Interviewer: The target is a YHS domain-containing (seleno)protein from Geothrix, possibly just one domain of it.

Target sequence: MSRKIPTILFALGLITTGLLAHTATAMTPSARTMNLLGPNVGVEGYDPVSYWSEGGSKPMQGTIKLTYNHAGVNYRFVNEKNLETFKMSPERFLPQYGGYCAWAIGAINQRVDVNPNHYVIRDGKLYLFFSDANIVTHDFWKKDTVALIEKGDAAYGKLLAE

Starting minibinder: DDDDLSEEERRKRRRREAIQDVAKNMRSIVRRAKRRGVELTPEELIAKVDDDTLDRLIEEEDDYEIVYAIAYLLLKGIKQ

This is the structural model for those sequences.
């Protein structure tokens, strides 16, 4: 009689956990998880749609005159068409790992800035890379891409959960 | 002779050897990237990384191109 485990408590716990997990995914992005130019500009001010076939498949700097705020981040666009395209499905066009270097996230679990002209689209996902005169991290990433994506997804997922 | 060296002296020798190995891999990276002009020497780069960090990287990573890349990114400033 008094020995029954409260089934309601376990069921509520599972439901509550599931609901909290789903609602937690709507949290406002921060500089800890998003690579921001200045206080709040995403993708180094580049048009996130311009990377994709819808936007011409060539990364281009956006203009401050065409700005859209999504989840606390200001994104800039080359033209109104790209801005409207982004507004319909913002997350579809955004780079993985908050726009941090995909190699650095995967290989060393570090948040590293990028050159917005250095990118790969693979399996419908946009990846950005660090590049300067000394190193190009895309060159290391492409040697072990599948493993680095798996590591990067795990490392960034852990960063989001912190 | 290695047997006569203190722990601190052995650590400095390992660091010097790691710098030389990174220098060989740096030339490979530069050639593949087709970079021209200014080049940060491996000695200049590694001298700016603290000894404990460098020792950990050498223990964890056999590919000295990767050691160089990590050390370089640390000096460029990793975003917080």
């Amino acid at each position: 009689m008094s020995r029954k485990i409260p089934t309601i408590l376990f069921a509520l716990g599972l439901i509550t956990t599931g609901l909290l997990a789903h609602t937690a995914t709507a949290m406002t992005p921060s500089a800890r998880t998003m690579n921001l130019l200045g206080p709040n500009v995403g993708v180094e001010g580049y048009d996130p749609v311009s990377y994709w076939s819808e936007g011409g498949s060539k990364p281009m700097q956006g203009t401050i005159k065409l700005t859209y705020n999504h989840a606390g981040v200001n994104y800039r666009f080359v033209n109104e068409k790209n801005l409207e395209t982004f507004k319909m499905s913002p997350e579809r066009f955004l780079p993985q790992y908050g726009g941090y270097c995909a190699w650095a996230i995967g290989a060393i679990n570090q948040r590293v800035d990028v050159n917005p002209n250095h990118y790969v689209i693979r399996d419908g996902k946009l990846y950005l890379f660090f590049s300067d005169a000394n190193i190009v991290t895309h060159d290391f990433w492409k040697k072990d891409t599948v493993a680095l994506i798996e590591k990067g997804d795990a490392a960034y997922g852990k960063l989001l959960a912190e | 002779d290695d047997d006569d060296l203190s722990e601190e002296e052995r650590r400095k020798r390992r660091r010097r050897e790691a710098i030389q190995d990174v220098a060989k891999n740096m030339r490979s990276i530069v050639r593949r990237a087709k970079r021209r002009g200014v080049e940060l020497t491996p000695e200049e780069l590694i001298a700016k990384v603290d000894d404990d960090t460098l020792d950990r990287l050498i223990e964890e990573e056999d590919d000295y191109e990767i050691v160089y890349a990590i050390a370089y990114l640390l000096l460029k400033g990793i975003k917080q």

Designer: None of these binders has been made or tested, so every structure and outcome is a prediction.

Interviewer: The first trial makes I66A, Y68A and Q80V in the binder. Ile66 rests against the target's Phe140, Tyr68 touches target Ile135 and hydrogen-bonds to Asn134, and Gln80 grazes target Arg111. What happens?

Designer: The variant ranks worse and has no reliable docked position. Alanine probably leaves too little side chain to cover the target's hydrophobic residues, though the three mutations can't be separated. The starting design remains our template.

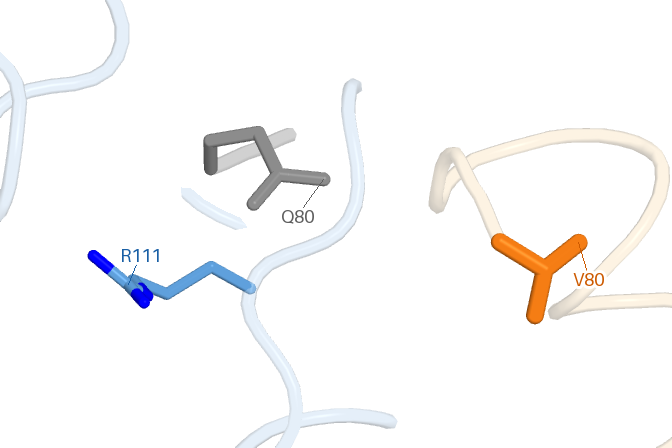
Q80V near target Arg111, overlaid on the earlier pose, with the old side chain gray, the new one orange and the target's residues blue. These views use one predicted model apiece and draw its polar contacts as dashes; the discussion ignores those that don't recur across predictions.

Interviewer: What about R35Y, L40S and Q80Y? Arg35 has no lasting contact, Leu40 brushes target Asn134, and Gln80 skims target Arg111.

Designer: They are predicted to be harmless, with no real gain, so the template stays. Tyr35 and Ser40 hold no contact, and Tyr80 only grazes the target's Ala31 and Arg111. These positions seem peripheral.

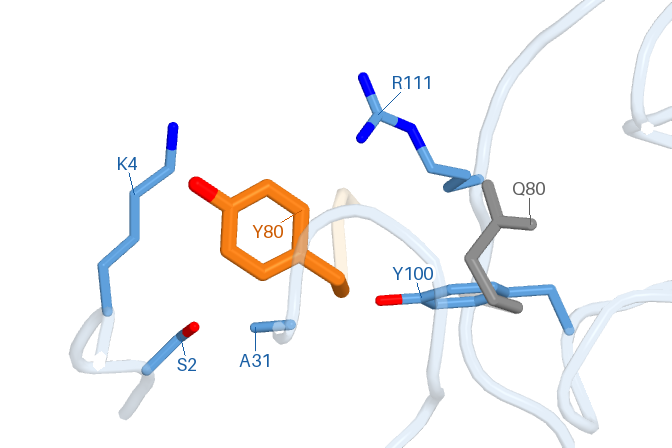
Q80Y with target Ala31, Tyr100 and Arg111, the old binder overlaid on the new pose.

Interviewer: Next come I66V, Y68D, A69S and Q80W. Three positions are familiar, and Ala69, in helix 4, sits against the target's Ile135 and Phe140.

Designer: This combination underperforms in silico, and its placement is uncertain. Aspartate and serine bring polar groups to a greasy surface, a plausible cost, but no single mutation can be blamed.

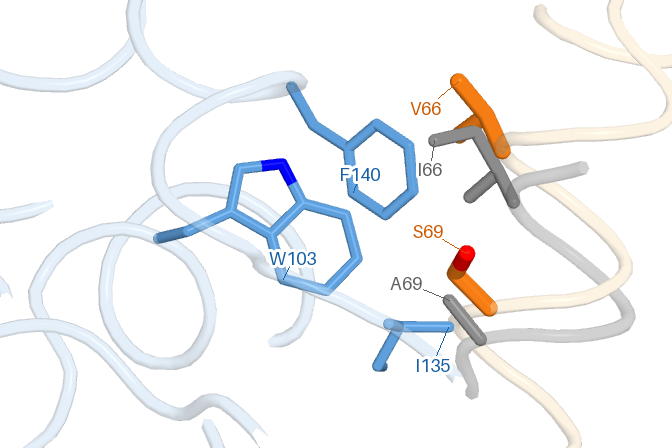
A69S and I66V beside target Trp103, Ile135 and Phe140.

Interviewer: And I66Y, L73H and I78S? Ile66 meets target Phe140, Leu73 nestles among target Trp103, Phe130 and Ile135, and Ile78 lies along target Gln110 and Val112.

Designer: Predicted affinity falls, and no dependable complex emerges. Each mutation swaps an aliphatic side chain for something more polar or differently shaped, so any of them might spoil the fit.

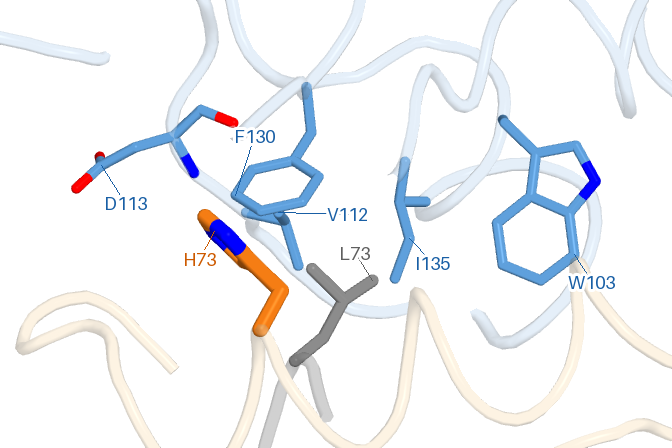
L73H among target Trp103, Phe130 and Ile135.

Interviewer: Now E65Q, A69E and K79D. Glu65 lightly touches target Phe140 and Lys143, and Ala69 faces the hydrophobic patch. Lys79 hydrogen-bonds to target Asn35 and pairs backbone to backbone with target Arg111.

Designer: The set is predicted to be harmful, leaving the binding mode unresolved. Glu69 would push a charge against hydrophobic residues, and Asp79 would put an acid near the target's Asp113. Either could contribute.

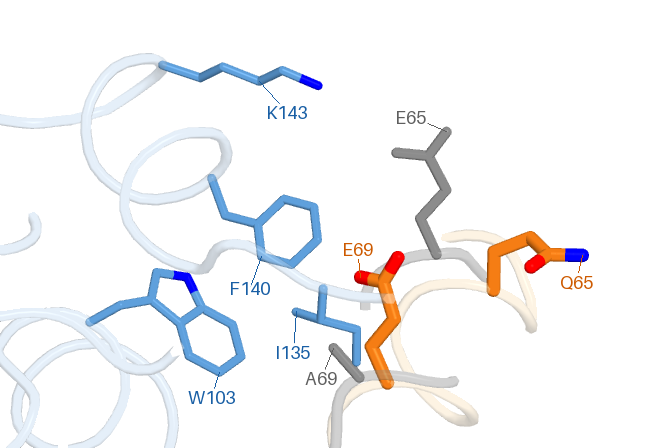
A69E and E65Q near target Ile135, Phe140 and Lys143.

Interviewer: What does L5E do alone? Leu5 is in a loop and keeps no hold on the target.

Designer: It ranks about the same, and we keep the template. Glu5 makes no contact either, which probably explains the tolerance. Elsewhere, the binder's Arg36 comes to touch target Ala133.

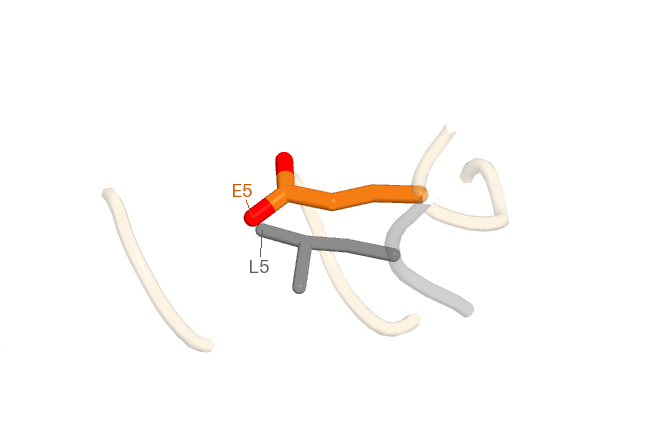
L5E, with the old binder overlaid on the new pose and no target residue close enough to draw.

Interviewer: Then L73E alone, at the leucine surrounded by target Trp103, Phe130 and Ile135?

Designer: That is expected to be a weaker binder, with no trustworthy pose. Here the mutation is isolated. Burying a carboxylate costs it its water, and these neighbors offer little in return. Position 73 seems to need a hydrophobic side chain, which also fits the histidine variant.

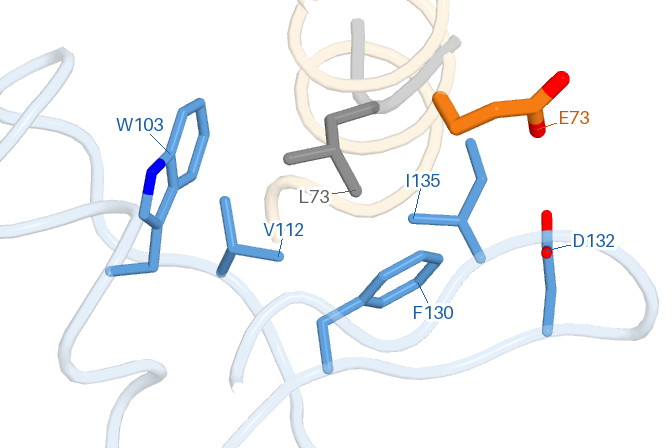
L73E facing target Trp103, Phe130 and Ile135.

Interviewer: The next trial combines R27K, I66V, G77H and I78V. Arg27 and Gly77 have no regular partners. Ile66 touches target Phe140, and Ile78 touches target Gln110 and Val112.

Designer: It outperforms the template in silico and replaces it. His77 now leans on target Phe130, while the binder's Lys76 lets go of it. Val66 reaches target Trp103 as well as Phe140, Val78 keeps only target Gln110, and Lys27 has no stable contact. The binder's Asp50 gains a salt bridge to target Lys151, and Lys79 settles against target Arg111. A ring beside Phe130 may help, but the credit belongs to the group.

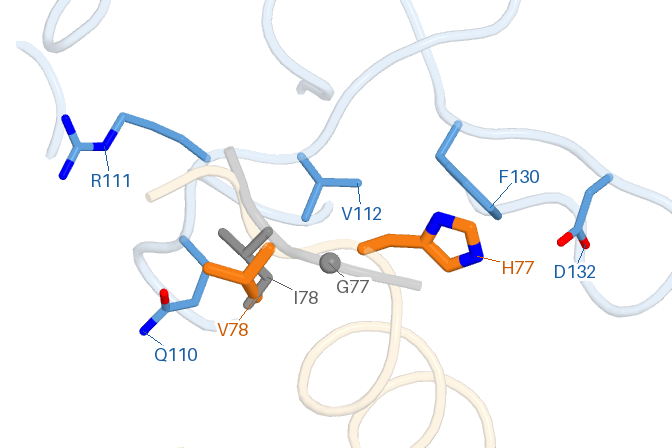
I78V and G77H near target Gln110, Val112 and Phe130.

Interviewer: On that template, what of V66Y, L74Q and K79E? Val66 touches target Trp103 and Phe140, and Leu74 touches target Ile108 and Gln110. Lys79 lies against target Tyr100 and Arg111 and forms a salt bridge with Asp113.

Designer: Predicted affinity falls sharply, and the binder can't be placed with confidence. Glu79 would turn attraction to target Asp113 into repulsion, Gln74 gives up hydrophobic surface, and Tyr66 may be too bulky. Their shares are unknown.

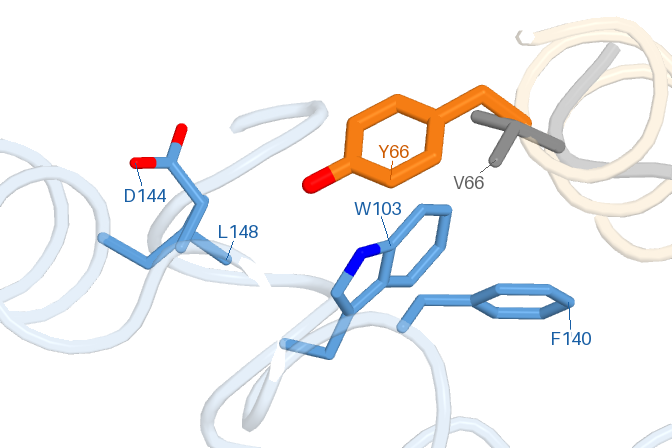
V66Y beside target Trp103, Phe140 and Leu148.

Interviewer: And I58L? Ile58 is in helix 3, with no persistent target contact.

Designer: The variant ranks far better and becomes the template. The contacts don't explain it. Leu58 stays off the target, and the binder even loses Asp50's bridge to target Lys151 and Arg56's contact with target Asp144. Leucine generally suits helices better than isoleucine, so the benefit might lie within the binder's own fold.

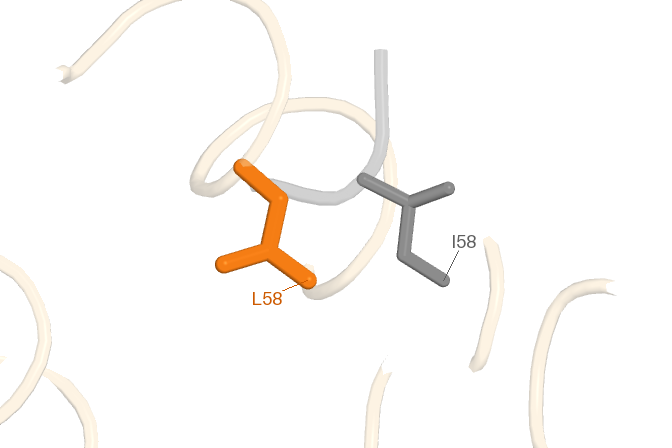
I58L, with the old binder overlaid on the new pose and no target residue within drawing range.

Interviewer: How about R15M in helix 1, with D51E and T53I in helix 3? None of the old residues holds on to the target.

Designer: Together they are predicted to be very helpful, and all three carry forward. The new residues don't engage the target either. However, the binder's Lys12 and Arg16 now reach target Asp144, Arg16 through a salt bridge. Tyr68 loses its close contact with target Asn134, and Ala69 and Ile70 lose theirs with target Trp103. The mutations may act indirectly, by adjusting how helix 1 sits.

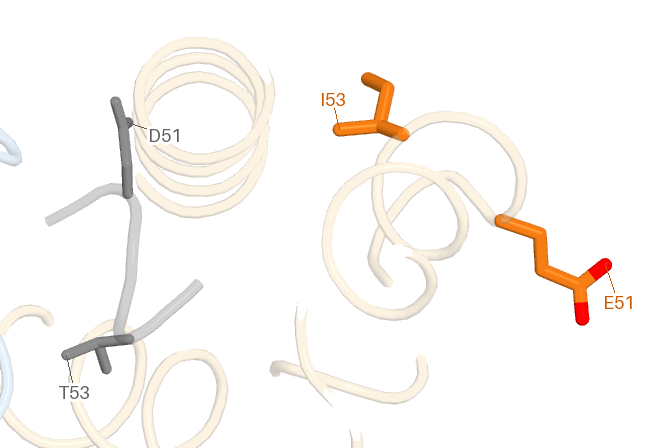
T53I and D51E, with the old binder overlaid on the new pose and no target residue near enough to show.

Interviewer: Next are A69L, V78Y and Q80D. Ala69 contacts target Ile135 and Phe140, Val78 contacts target Gln110, and Gln80 just reaches target Arg111.

Designer: This one ranks worse than the template. Leu69 adds target Trp103 to its contacts, while Tyr78 and Asp80 merely brush their target neighbors. The binder's Lys27 and His77 gain contacts, but Tyr72 loses its hydrogen bond to target Asn134, and Lys12 leaves target Asp144. The larger side chains may nudge the binder out of its seat.

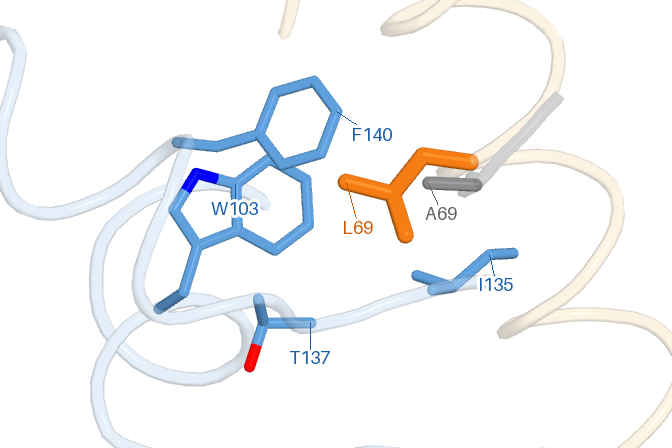
A69L among target Trp103, Ile135 and Phe140.

Interviewer: What about E65V? Glu65 rests on target Phe140, close to the like charge of target Asp139.

Designer: It is expected to be a much weaker binder. Val65 has no lasting contact, and the pose shifts. The binder's Val49 and Asp50 move onto target Ile108, Ala107 and Lys151, while Lys12 and Arg16 part from target Asp144. Glutamate's reach to Phe140, or its better fit in a helix, may outweigh the nearby repulsion.

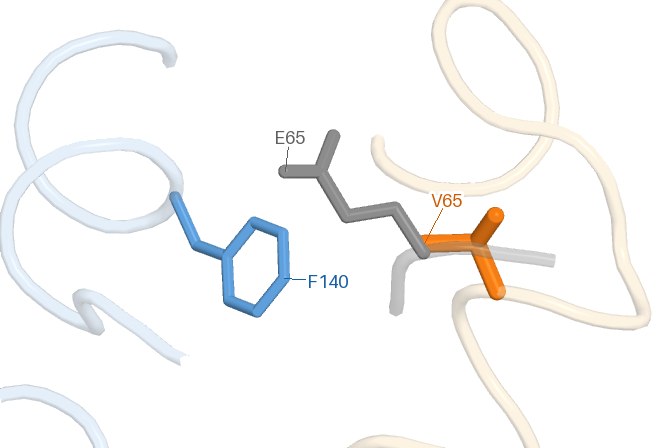
E65V next to target Phe140.

Interviewer: Now I19Q, Y72F, H77Y and Q80E. Ile19 touches target Ala107, His77 touches target Phe130, and Gln80 grazes target Arg111. Tyr72 lies across target Phe130 and Ile135 and hydrogen-bonds to Asp132 and Asn134.

Designer: The variant underperforms badly in silico, without a credible docking arrangement. Phenylalanine lacks tyrosine's hydrogen-bonding hydroxyl, and Gln19 makes a hydrophobic contact polar. Both are suspects, though neither is tried alone.

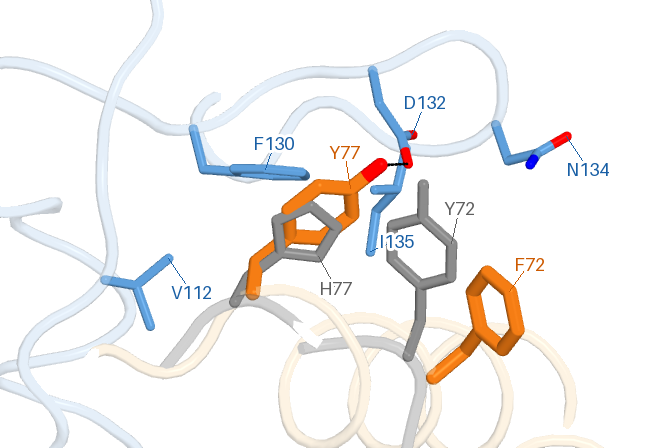
H77Y and Y72F near target Phe130, Asp132, Asn134 and Ile135.

Interviewer: And R16Q, A69P and V78A? Arg16 bridges to target Asp144 and lies along Ala147 and Lys151. Ala69 meets target Ile135 and Phe140, and Val78 meets target Gln110.

Designer: Predicted affinity drops. Gln16 still touches target Lys151 but offers Asp144 only a hydrogen bond. Pro69 and Ala78 keep their partners, while Tyr68 slips off target Ile135. New polar contacts from the binder's Lys27, Glu65 and Lys79 don't compensate. The lost salt bridge, or proline straining helix 4, could be responsible.

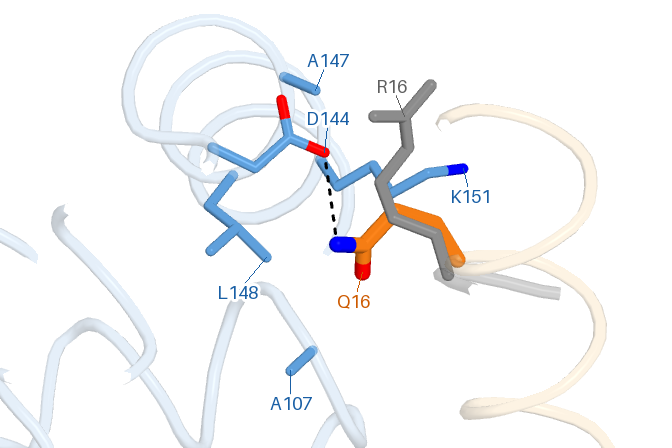
R16Q beside target Asp144, Ala147 and Lys151.

Interviewer: What does K79R do? In this template, Lys79 touches the target's Tyr100, Arg111 and Asp113, and pairs with Arg111's backbone.

Designer: It is predicted to be harmless, but no better, so lysine stays. Arg79 keeps the backbone pairing and the contacts with target Tyr100 and Arg111. It also forms a salt bridge with target Asp113 and a hydrogen bond to Asn35. Either long, positive side chain seems to serve.

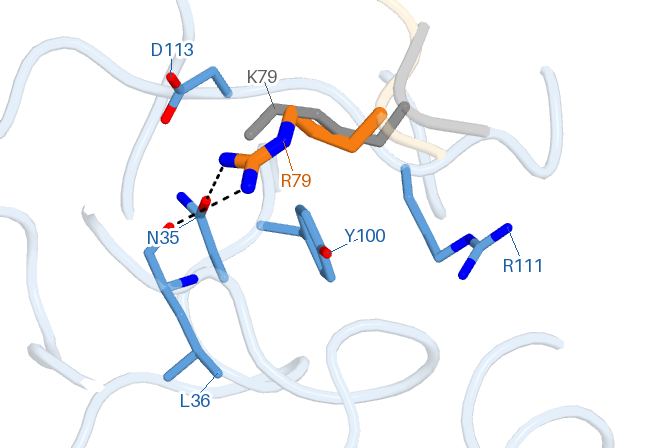
K79R with target Asn35, Tyr100, Arg111 and Asp113.

Interviewer: Then Q20K, A23H, A47D and H77V? Gln20 skims target Ala107 and Lys151, Ala23 sits against target Ile108, Ala47 has no steady partner, and His77 rests on target Phe130.

Designer: They rank far worse, and the pose becomes unreliable. His23 may crowd target Ile108, Lys20 may repel target Lys151, and Val77 removes the ring beside target Phe130. The trial can't distinguish these explanations.

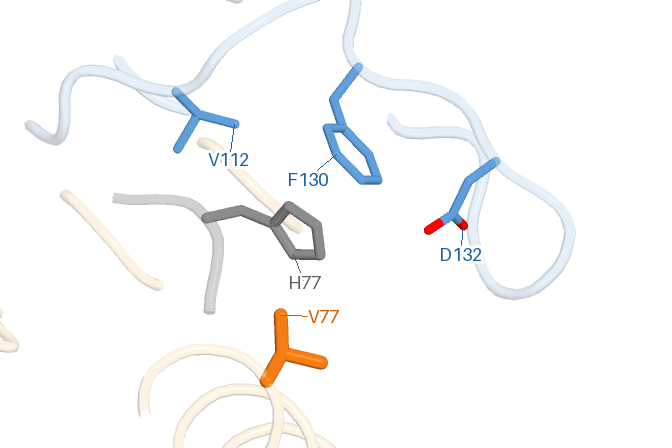
H77V near target Val112, Phe130 and Asp132, overlaid on the earlier pose.

Interviewer: Which design comes out best overall?

Designer: The template carrying R15M, R27K, D51E, T53I, I58L, I66V, G77H and I78V. It ranks far better than the start, and its interface is predicted with confidence.

Final sequence: DDDDLSEEERRKRRMREAIQDVAKNMKSIVRRAKRRGVELTPEELIAKVDEDILDRLLEEEDDYEVVYAIAYLLLKHVKQ

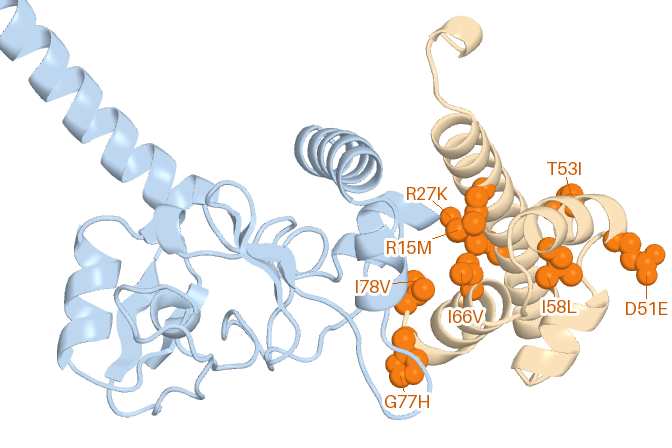
The whole final complex, with the target pale blue, the binder pale orange and the side chains that differ from the start as orange spheres.

Interviewer: So what does this target want from a binder?

Designer: The predictions favor a hydrophobic face on helix 4 against the target's Trp103, Ile108, Phe130, Ile135 and Phe140. That means leucine at 73, compact residues at 66 and 69, and Tyr68 and Ile70 alongside. Tyr72 adds hydrogen bonds to target Asp132 and Asn134, His77 covers target Phe130, and Leu74 and Val78 meet target Gln110.

Around that face, they favor keeping Glu65, lysine or arginine at 79 near target Asp113, and Lys12 and Arg16 near target Asp144. The binder's Ile19 and Ala23 supply nonpolar contacts with target Ala107 and Ile108. Positions off the interface matter too, as Leu58 shows.

The clearest things to avoid are an acid at 73 and valine at 65. Acids at 79, bulk at 23, 66 or 69, and loss of Tyr72's hydroxyl also look unfavorable, though that evidence comes only from combined mutations.